Designing a nanobody against a Trichoderma Kp4 domain

The site on this Trichoderma protein, which contains a killer toxin Kp4 domain, mixes acidic side chains with hydrophobic ones and exposed loop backbone. A binder must cover the nonpolar parts while giving the polar groups partners to replace the water it displaces. All structures and binding outcomes here are computational predictions, not measurements.

Target sequence: MLFKLAITIIASTAGVSALGINCEGSAYCSGVLGNPGANDEPLPDMVDIIDYGIDDNRWYAAGEHIACDQPSGVCAFVQKTSGAMGTDIARVVRDLANHGCTVCGSVPLGFPGTNDVNNGEVTFNFVGLDDMGSCSGLC

Starting nanobody, 115 residues: QVQLQESGGGLVQPGGSLRLSCAASGSIENLLYVGWYRQPPGKQREWVATIYRLGTIRYADSVKGRFAISRDNAKNTVYLQMNDLKPEDTAVYYCNAKVRRQDSWGQGTQVTVSS

The two are predicted to dock like this:
Amino acid sequence: MLFKLAITIIASTAGVSALGINCEGSAYCSGVLGNPGANDEPLPDMVDIIDYGIDDNRWYAAGEHIACDQPSGVCAFVQKTSGAMGTDIARVVRDLANHGCTVCGSVPLGFPGTNDVNNGEVTFNFVGLDDMGSCSGLC
Amino acid sequence: QVQLQESGGGLVQPGGSLRLSCAASGSIENLLYVGWYRQPPGKQREWVATIYRLGTIRYADSVKGRFAISRDNAKNTVYLQMNDLKPEDTAVYYCNAKVRRQDSWGQGTQVTVSS
């Protein structure tokens, strides 16, 4: 019992960096792995257009693309909850840019009141050019 | 509210140049982004280039090094300078602009690259 609890504790610490606001994502969030579009640092521009241009009253289901940047293949979307209203998305995305994220990252929907992505997050991550369809800018 | 008008298309030989203009009916300083798209004959519309409000520029791989997007806030106009044109660049070119929740499109301008 005690030894198995120690293994569980180790798994919990492995998840701590992914539980709050972070700049983590796919290996393709770096230009090193053949995604040179990541070197253009798309996240601040995507945050800007979401903050100023999102429809506050639109519901975005989990996985629905909010905004995408070509050619980086990076999109913003909600995950770890069923969705979010545009106003709630806009409220938190500036915090990713202010956190220093340049390509990918996640911010809890409850940020800064809660710093726990497991209750829902807006994430910026690589989805691939084929999966973006024709979306460039706000979707 | 913002209306867009493209101009500058035409017939040009391979290796030639054209400059497309996208004139806006209002100030472009508040546009979130302006993009150029093209629709080749019989194909779906494809993205070409974007300039963001903060000044960052993106190009499709097929046009990098040959095309340059720019804007002139005083003239409320966005440009697409197209150099070293190829037959594959033949398309109707559209500009698109985003102002808050309004997504505006021009009517398109034909570019034909032919020997």
């Amino acid at each position: 019992m005690l030894f198995k609890l120690a293994i569980t504790i180790i798994a919990s610490t492995a998840g701590v960096s992914a539980l709050g606001i972070n700049c983590e994502g796919s290996a393709y969030c770096s230009g090193v792995l053949g995604n040179p579009g990541a070197n253009d640092e798309p996240l601040p521009d995507m945050v800007d257009i979401i903050d100023y241009g999102i429809d506050d009253n639109r519901w975005y289901a989990a996985g629905e693309h909010i905004a995408c940047d070509q050619p980086s293949g990076v999109c913003a979307f909600v995950q770890k909850t069923s969705g979010a209203m545009g106003t709630d998305i806009a409220r938190v995305v500036r915090d990713l840019a202010n956190h220093g994220c340049t390509v990918c990252g996640s911010v809890p929907l409850g940020f800064p009141g809660t710093n726990d992505v497991n209750n829902g997050e807006v994430t910026f991550n690589f989805v691939g050019l084929d999966d973006m369809g024709s979306c460039s800018g706000l979707c | 509210q913002v209306q867009l008008q493209e101009s500058g298309g035409g017939l040009v030989q391979p290796g030639g140049s054209l400059r497309l203009s996208c004139a806006a009916s209002g100030s472009i300083e508040n546009l979130l982004y302006v993009g150029w798209y093209r629709q080749p004959p019989g194909k779906q519309r494809e993205w070409v280039a974007t300039i963001y409000r903060l000044g960052t520029i993106r190009y499709a791989d097929s046009v990098k090094g040959r095309f340059a997007i720019s804007r002139d806030n005083a003239k409320n106009t966005v440009y697409l300078q197209m150099n070293d044109l190829k037959p594959e660049d033949t398309a109707v070119y559209y500009c698109n602009a985003k102002v808050r929740r309004q997504d505006s499109w021009g009517q398109g301008t034909q570019v034909t690259v032919s020997s």

Numbering runs sequentially along each chain, with no antibody scheme. Each round mutates the parent sequence, meaning the best design so far, and is compared with it.

Round 1 is Y33R, in the binder's CDR1. The tyrosine rests against target I49 and G137 and hydrogen bonds to the backbone of L138. Against the parent sequence, Y33R likely loses on binding by a wide margin. No reliable pose emerges, and a charged, flexible chain is probably a poor cover for this nonpolar patch.

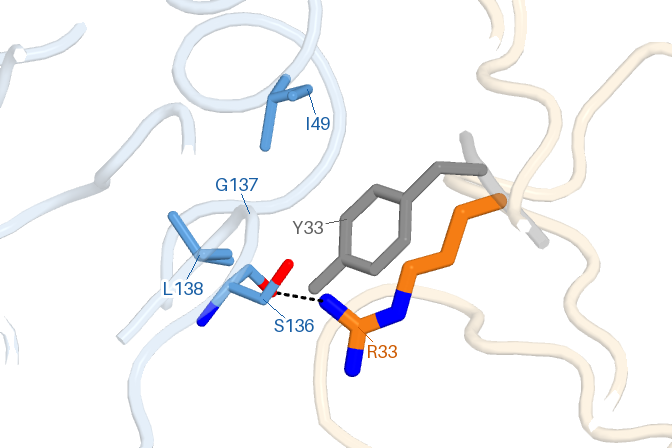
Y33R near target I49, S136, G137 and L138, with the old side chain gray, the new one orange and target residues blue. In every panel, a dashed line is a polar contact in that particular model; only those that persist from model to model count as bonds in the text.

Round 2 is Y52S+R58W, in CDR2. Binder Y52 lies against target D45 and I49 and hydrogen bonds to D69, while R58 forms salt bridges with D45 and D69 and touches D40, P42, Q70 and P71. The prediction is a much worse binder, with no dependable placement. Losing either the ring or the charge could be responsible.

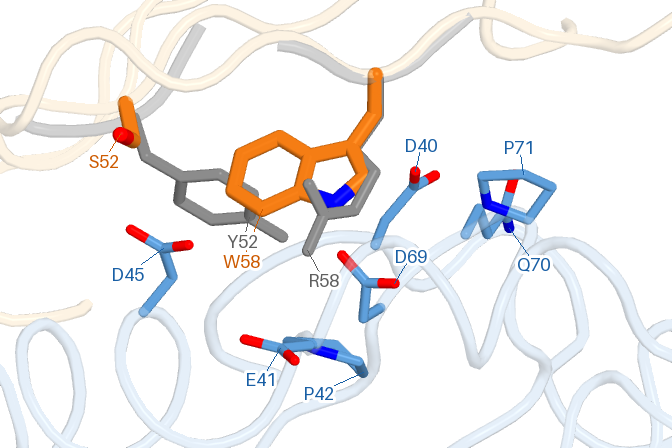
Y52S+R58W laid onto the parent's pose, near target D40, P42, D45 and D69.

Round 3 is R101T, in CDR3. The arginine forms salt bridges with target D55 and D56 and hydrogen bonds to the backbone of I54. With R101T in place, predicted binding falls sharply and the pose becomes uncertain. Threonine is short and neutral, so it presumably cannot replace the pairing with those aspartates.

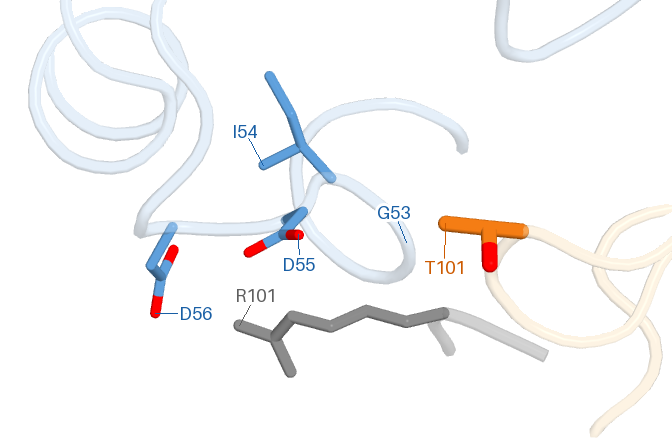
R101T beside target G53, I54, D55 and D56.

Round 4 is R53S+Y59N. Binder R53 pairs with target D48 and leans on target Y52, whereas binder Y59 only grazes P71. These CDR2 mutations are predicted to weaken binding greatly, leaving no trustworthy pose. The lost salt bridge is the likelier cause, though Y59N may contribute.

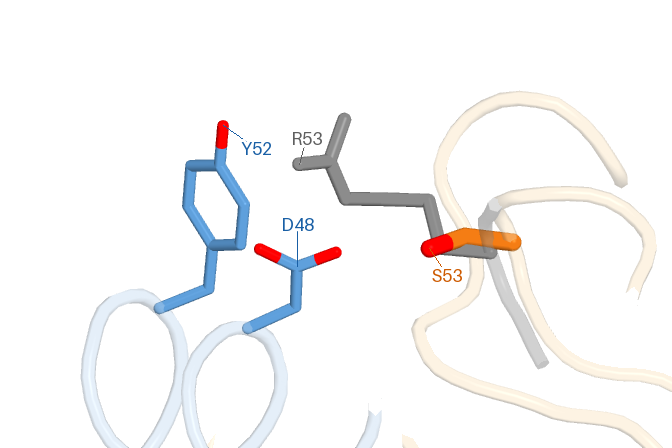
R53S beside target D48 and Y52.

Round 5 is R53K, alone at the position that meets target D48 and Y52. It is expected to hurt binding badly, and the complex cannot be modelled with confidence. Since lysine keeps the charge, the site seems to need arginine's flat guanidinium group, which can both engage a carboxylate and lie against a ring.

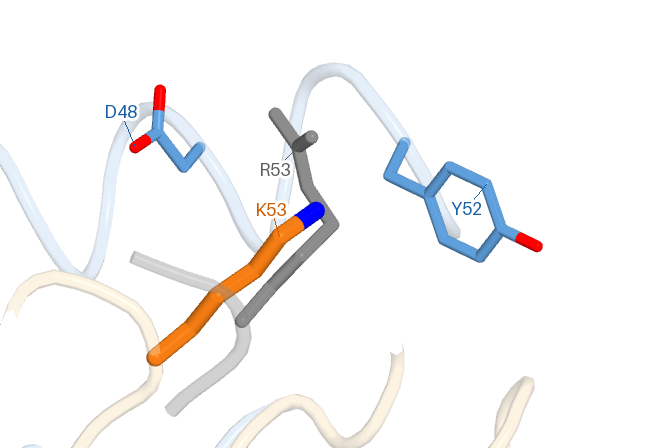
R53K beside target D48 and Y52.

Round 6 is Y33A+R53N, replacing the binder's tyrosine over target I49 and G137 and its arginine at D48. Against the parent sequence, the pair likely loses heavily, again without a credible pose. Alanine covers little surface and asparagine cannot form a salt bridge, so either might suffice.

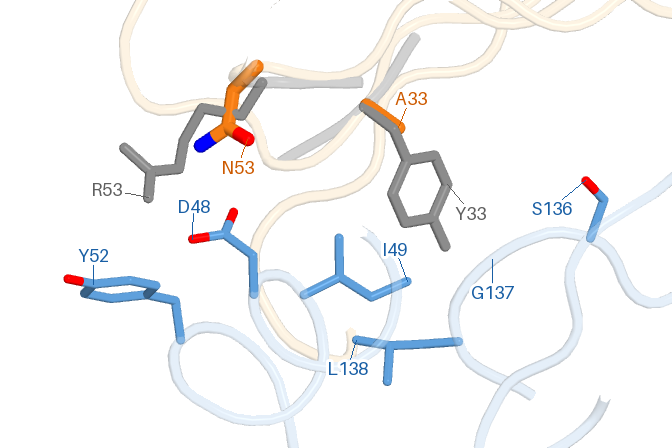
Y33A+R53N laid onto the parent's pose, near target D48, I49, Y52 and G137.

Round 7 is T56S+D103N. Binder T56, in CDR2, hydrogen bonds to target D45, and D103, in CDR3, has no persistent contact. The prediction is a much better binder, and both mutations enter the parent sequence. S56 keeps the bond to D45 and N103 still lacks a steady partner, so these contacts do not explain the gain. Removing a negative charge near an acidic target may help, but neither mutation is tested alone.

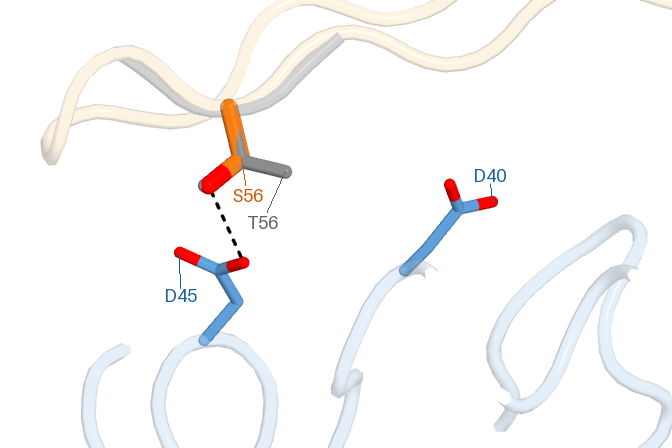
T56S beside target D40 and D45.

Round 8 is Y33F+K98Q. Binder Y33 covers target I49 and G137 and bonds to the L138 backbone, while K98, in CDR3, rests on L138. With both mutations in place, predicted binding rises, and they are carried forward. F33 keeps the packing without the hydrogen bond. Q98 bonds to the backbone of S136 and L138 and lies against G137 and L138; its amide, both donor and acceptor, plausibly suits exposed backbone.

The pose also shifts. Binder N30 now meets target Y52, L32 reaches L138 and R58 sits against P42, while framework residue W47 leaves Q70 and R58 loses its salt bridge to D45. The gain cannot be assigned to either mutation.

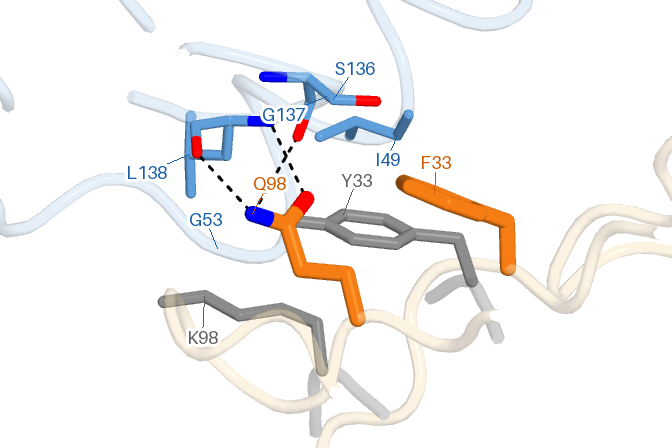
Y33F+K98Q among target I49, S136, G137 and L138.

Round 9 is Y52E, where the binder's ring now contacts target D45 and I49. This CDR2 mutation is predicted to weaken binding severely, and no convincing pose is found. Glutamate probably uncovers I49 while bringing negative charge toward D45 and D69.

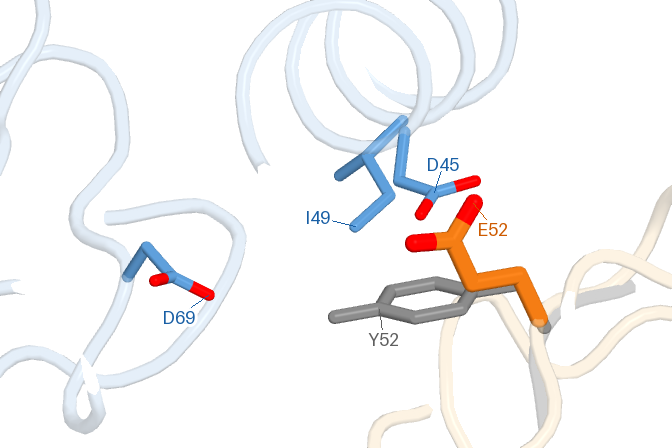
Y52E laid onto the parent's pose, near target D45, I49 and D69.

Round 10 is S56Y+Q98Y, replacing the binder's serine that bonds to target D45 and its glutamine that holds the backbone of S136 and L138. The pair is expected to hurt binding greatly, with the placement left unresolved. A bulky ring could crowd either spot and misplace the hydrogen bonds.

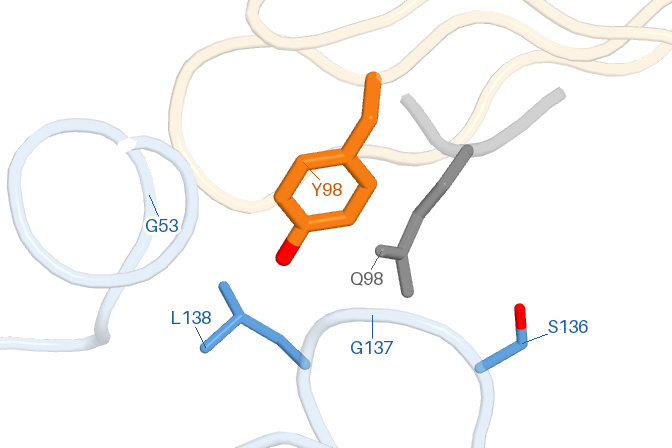
Q98Y near target G53, S136, G137 and L138.

Round 11 is Y52P, at the binder's ring over target D45 and I49. Against the parent sequence, it likely loses by a large margin and yields no reliable complex. Proline offers far less covering surface and may also distort CDR2.

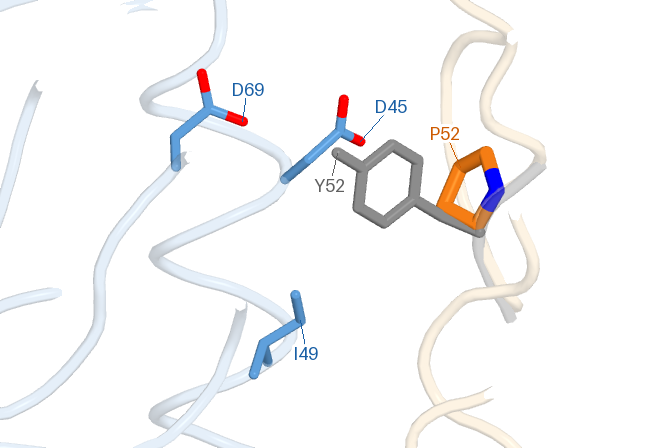
Y52P laid onto the parent's pose, near target D45, I49 and D69.

Round 12 is Y52D+L54F. Binder Y52 covers target D45 and I49, and L54 touches D48. The prediction is a far worse binder, with no settled pose. Aspartate plausibly repeats the problem of glutamate in round 9, leaving the effect of L54F unknown.

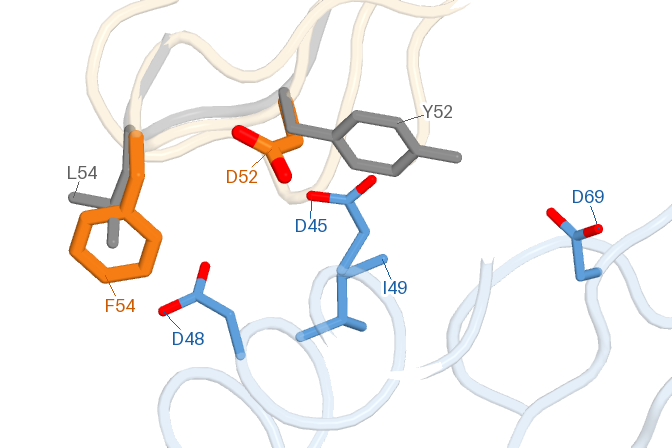
Y52D+L54F laid onto the parent's pose, near target D45, D48, I49 and D69.

Round 13 is N30F+Y52F. Binder N30, in CDR1, touches and hydrogen bonds to target Y52, while the binder's own Y52 lies on D45 and I49. With these mutations, predicted binding falls. Both phenylalanines keep the packing, but the hydrogen bond from position 30 disappears, as does that from Q98 to the S136 backbone. Those losses may explain the decline. The outcome is milder than with other replacements of binder Y52, which suggests that its ring matters.

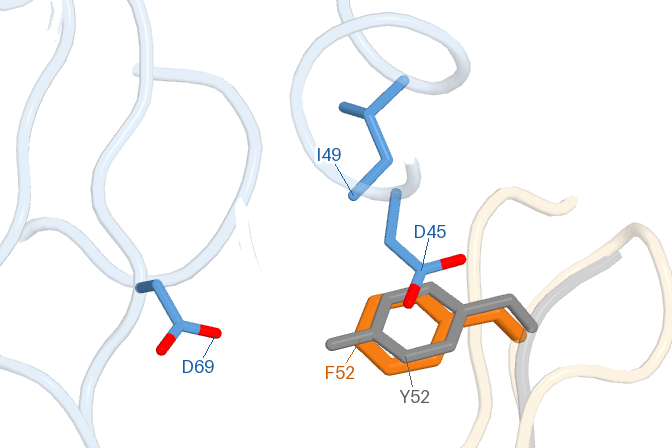
Binder Y52F beside target D45, I49 and D69.

Round 14 is F33I, where the binder's phenylalanine spans target I49 and G137. This CDR1 mutation is predicted to weaken binding greatly. I33 touches G137 but misses I49, and the pose moves. Binder W47 regains Q70, and R58 regains its D45 salt bridge and packs against D69, but R101 leaves L138 and N103 loses a bond to the S136 backbone that it makes in the parent. Hydrophobicity alone seems insufficient without the ring's reach.

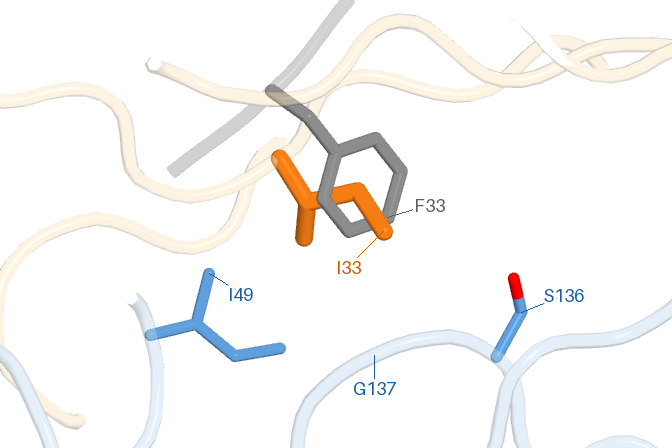
F33I near target I49, S136 and G137.

Round 15 is R101T again, on the current parent sequence. Here binder R101 bonds to the backbone of target G53 and rests on L138. The mutation is expected to help binding, and it is kept. T101 retains the L138 contact and drops the hydrogen bond, so no new contact accounts for the gain. The reversal from round 3 probably reflects context: the arginine no longer pairs with D55 and D56, so removing it sacrifices less.

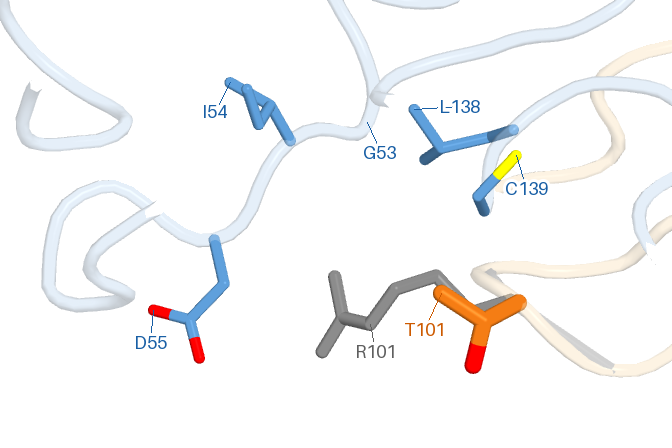
R101T near target G53, I54, D55, L138 and C139.

The best design overall carries Y33F+T56S+K98Q+R101T+D103N. It is predicted to bind far better than the starting nanobody, with a confidently modelled interface.

Final sequence: QVQLQESGGGLVQPGGSLRLSCAASGSIENLLFVGWYRQPPGKQREWVATIYRLGSIRYADSVKGRFAISRDNAKNTVYLQMNDLKPEDTAVYYCNAQVRTQNSWGQGTQVTVSS

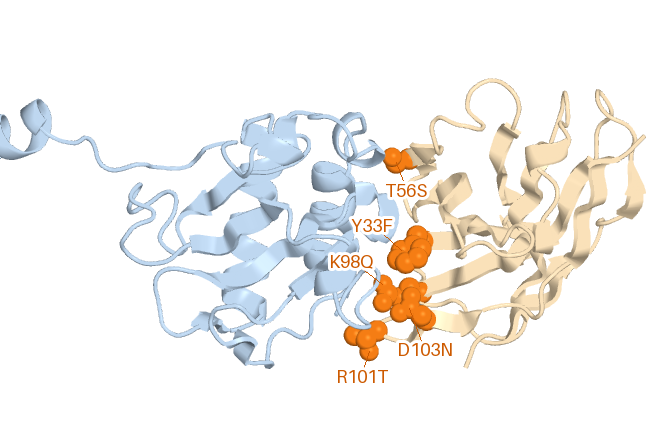
The final complex, with the target pale blue, the binder pale orange and side chains that differ from the start as orange spheres.

The predictions favor aromatic cover for target I49, supplied by binder F33 and Y52 with L32 alongside. Around it, they favor matched polar partners: binder R53 for target D48, R58 for D40 and D69, a small hydroxyl side chain at 56 for D45, and N30 for target Y52. Along the target's S136 to L138 loop, they favor neutral amides at binder 98 and 103 to bond with the backbone, and threonine at 101 against L138. The preferences at 30, 56, 58, 98 and 103 rest on paired mutations and are less certain.

The predictions disfavor arginine or isoleucine at binder 33, acids or proline at 52, even lysine at 53, and tyrosines at 56 and 98 together. They also argue against removing R101 while it still pairs with target D55 and D56, so its partners need checking whenever the pose moves.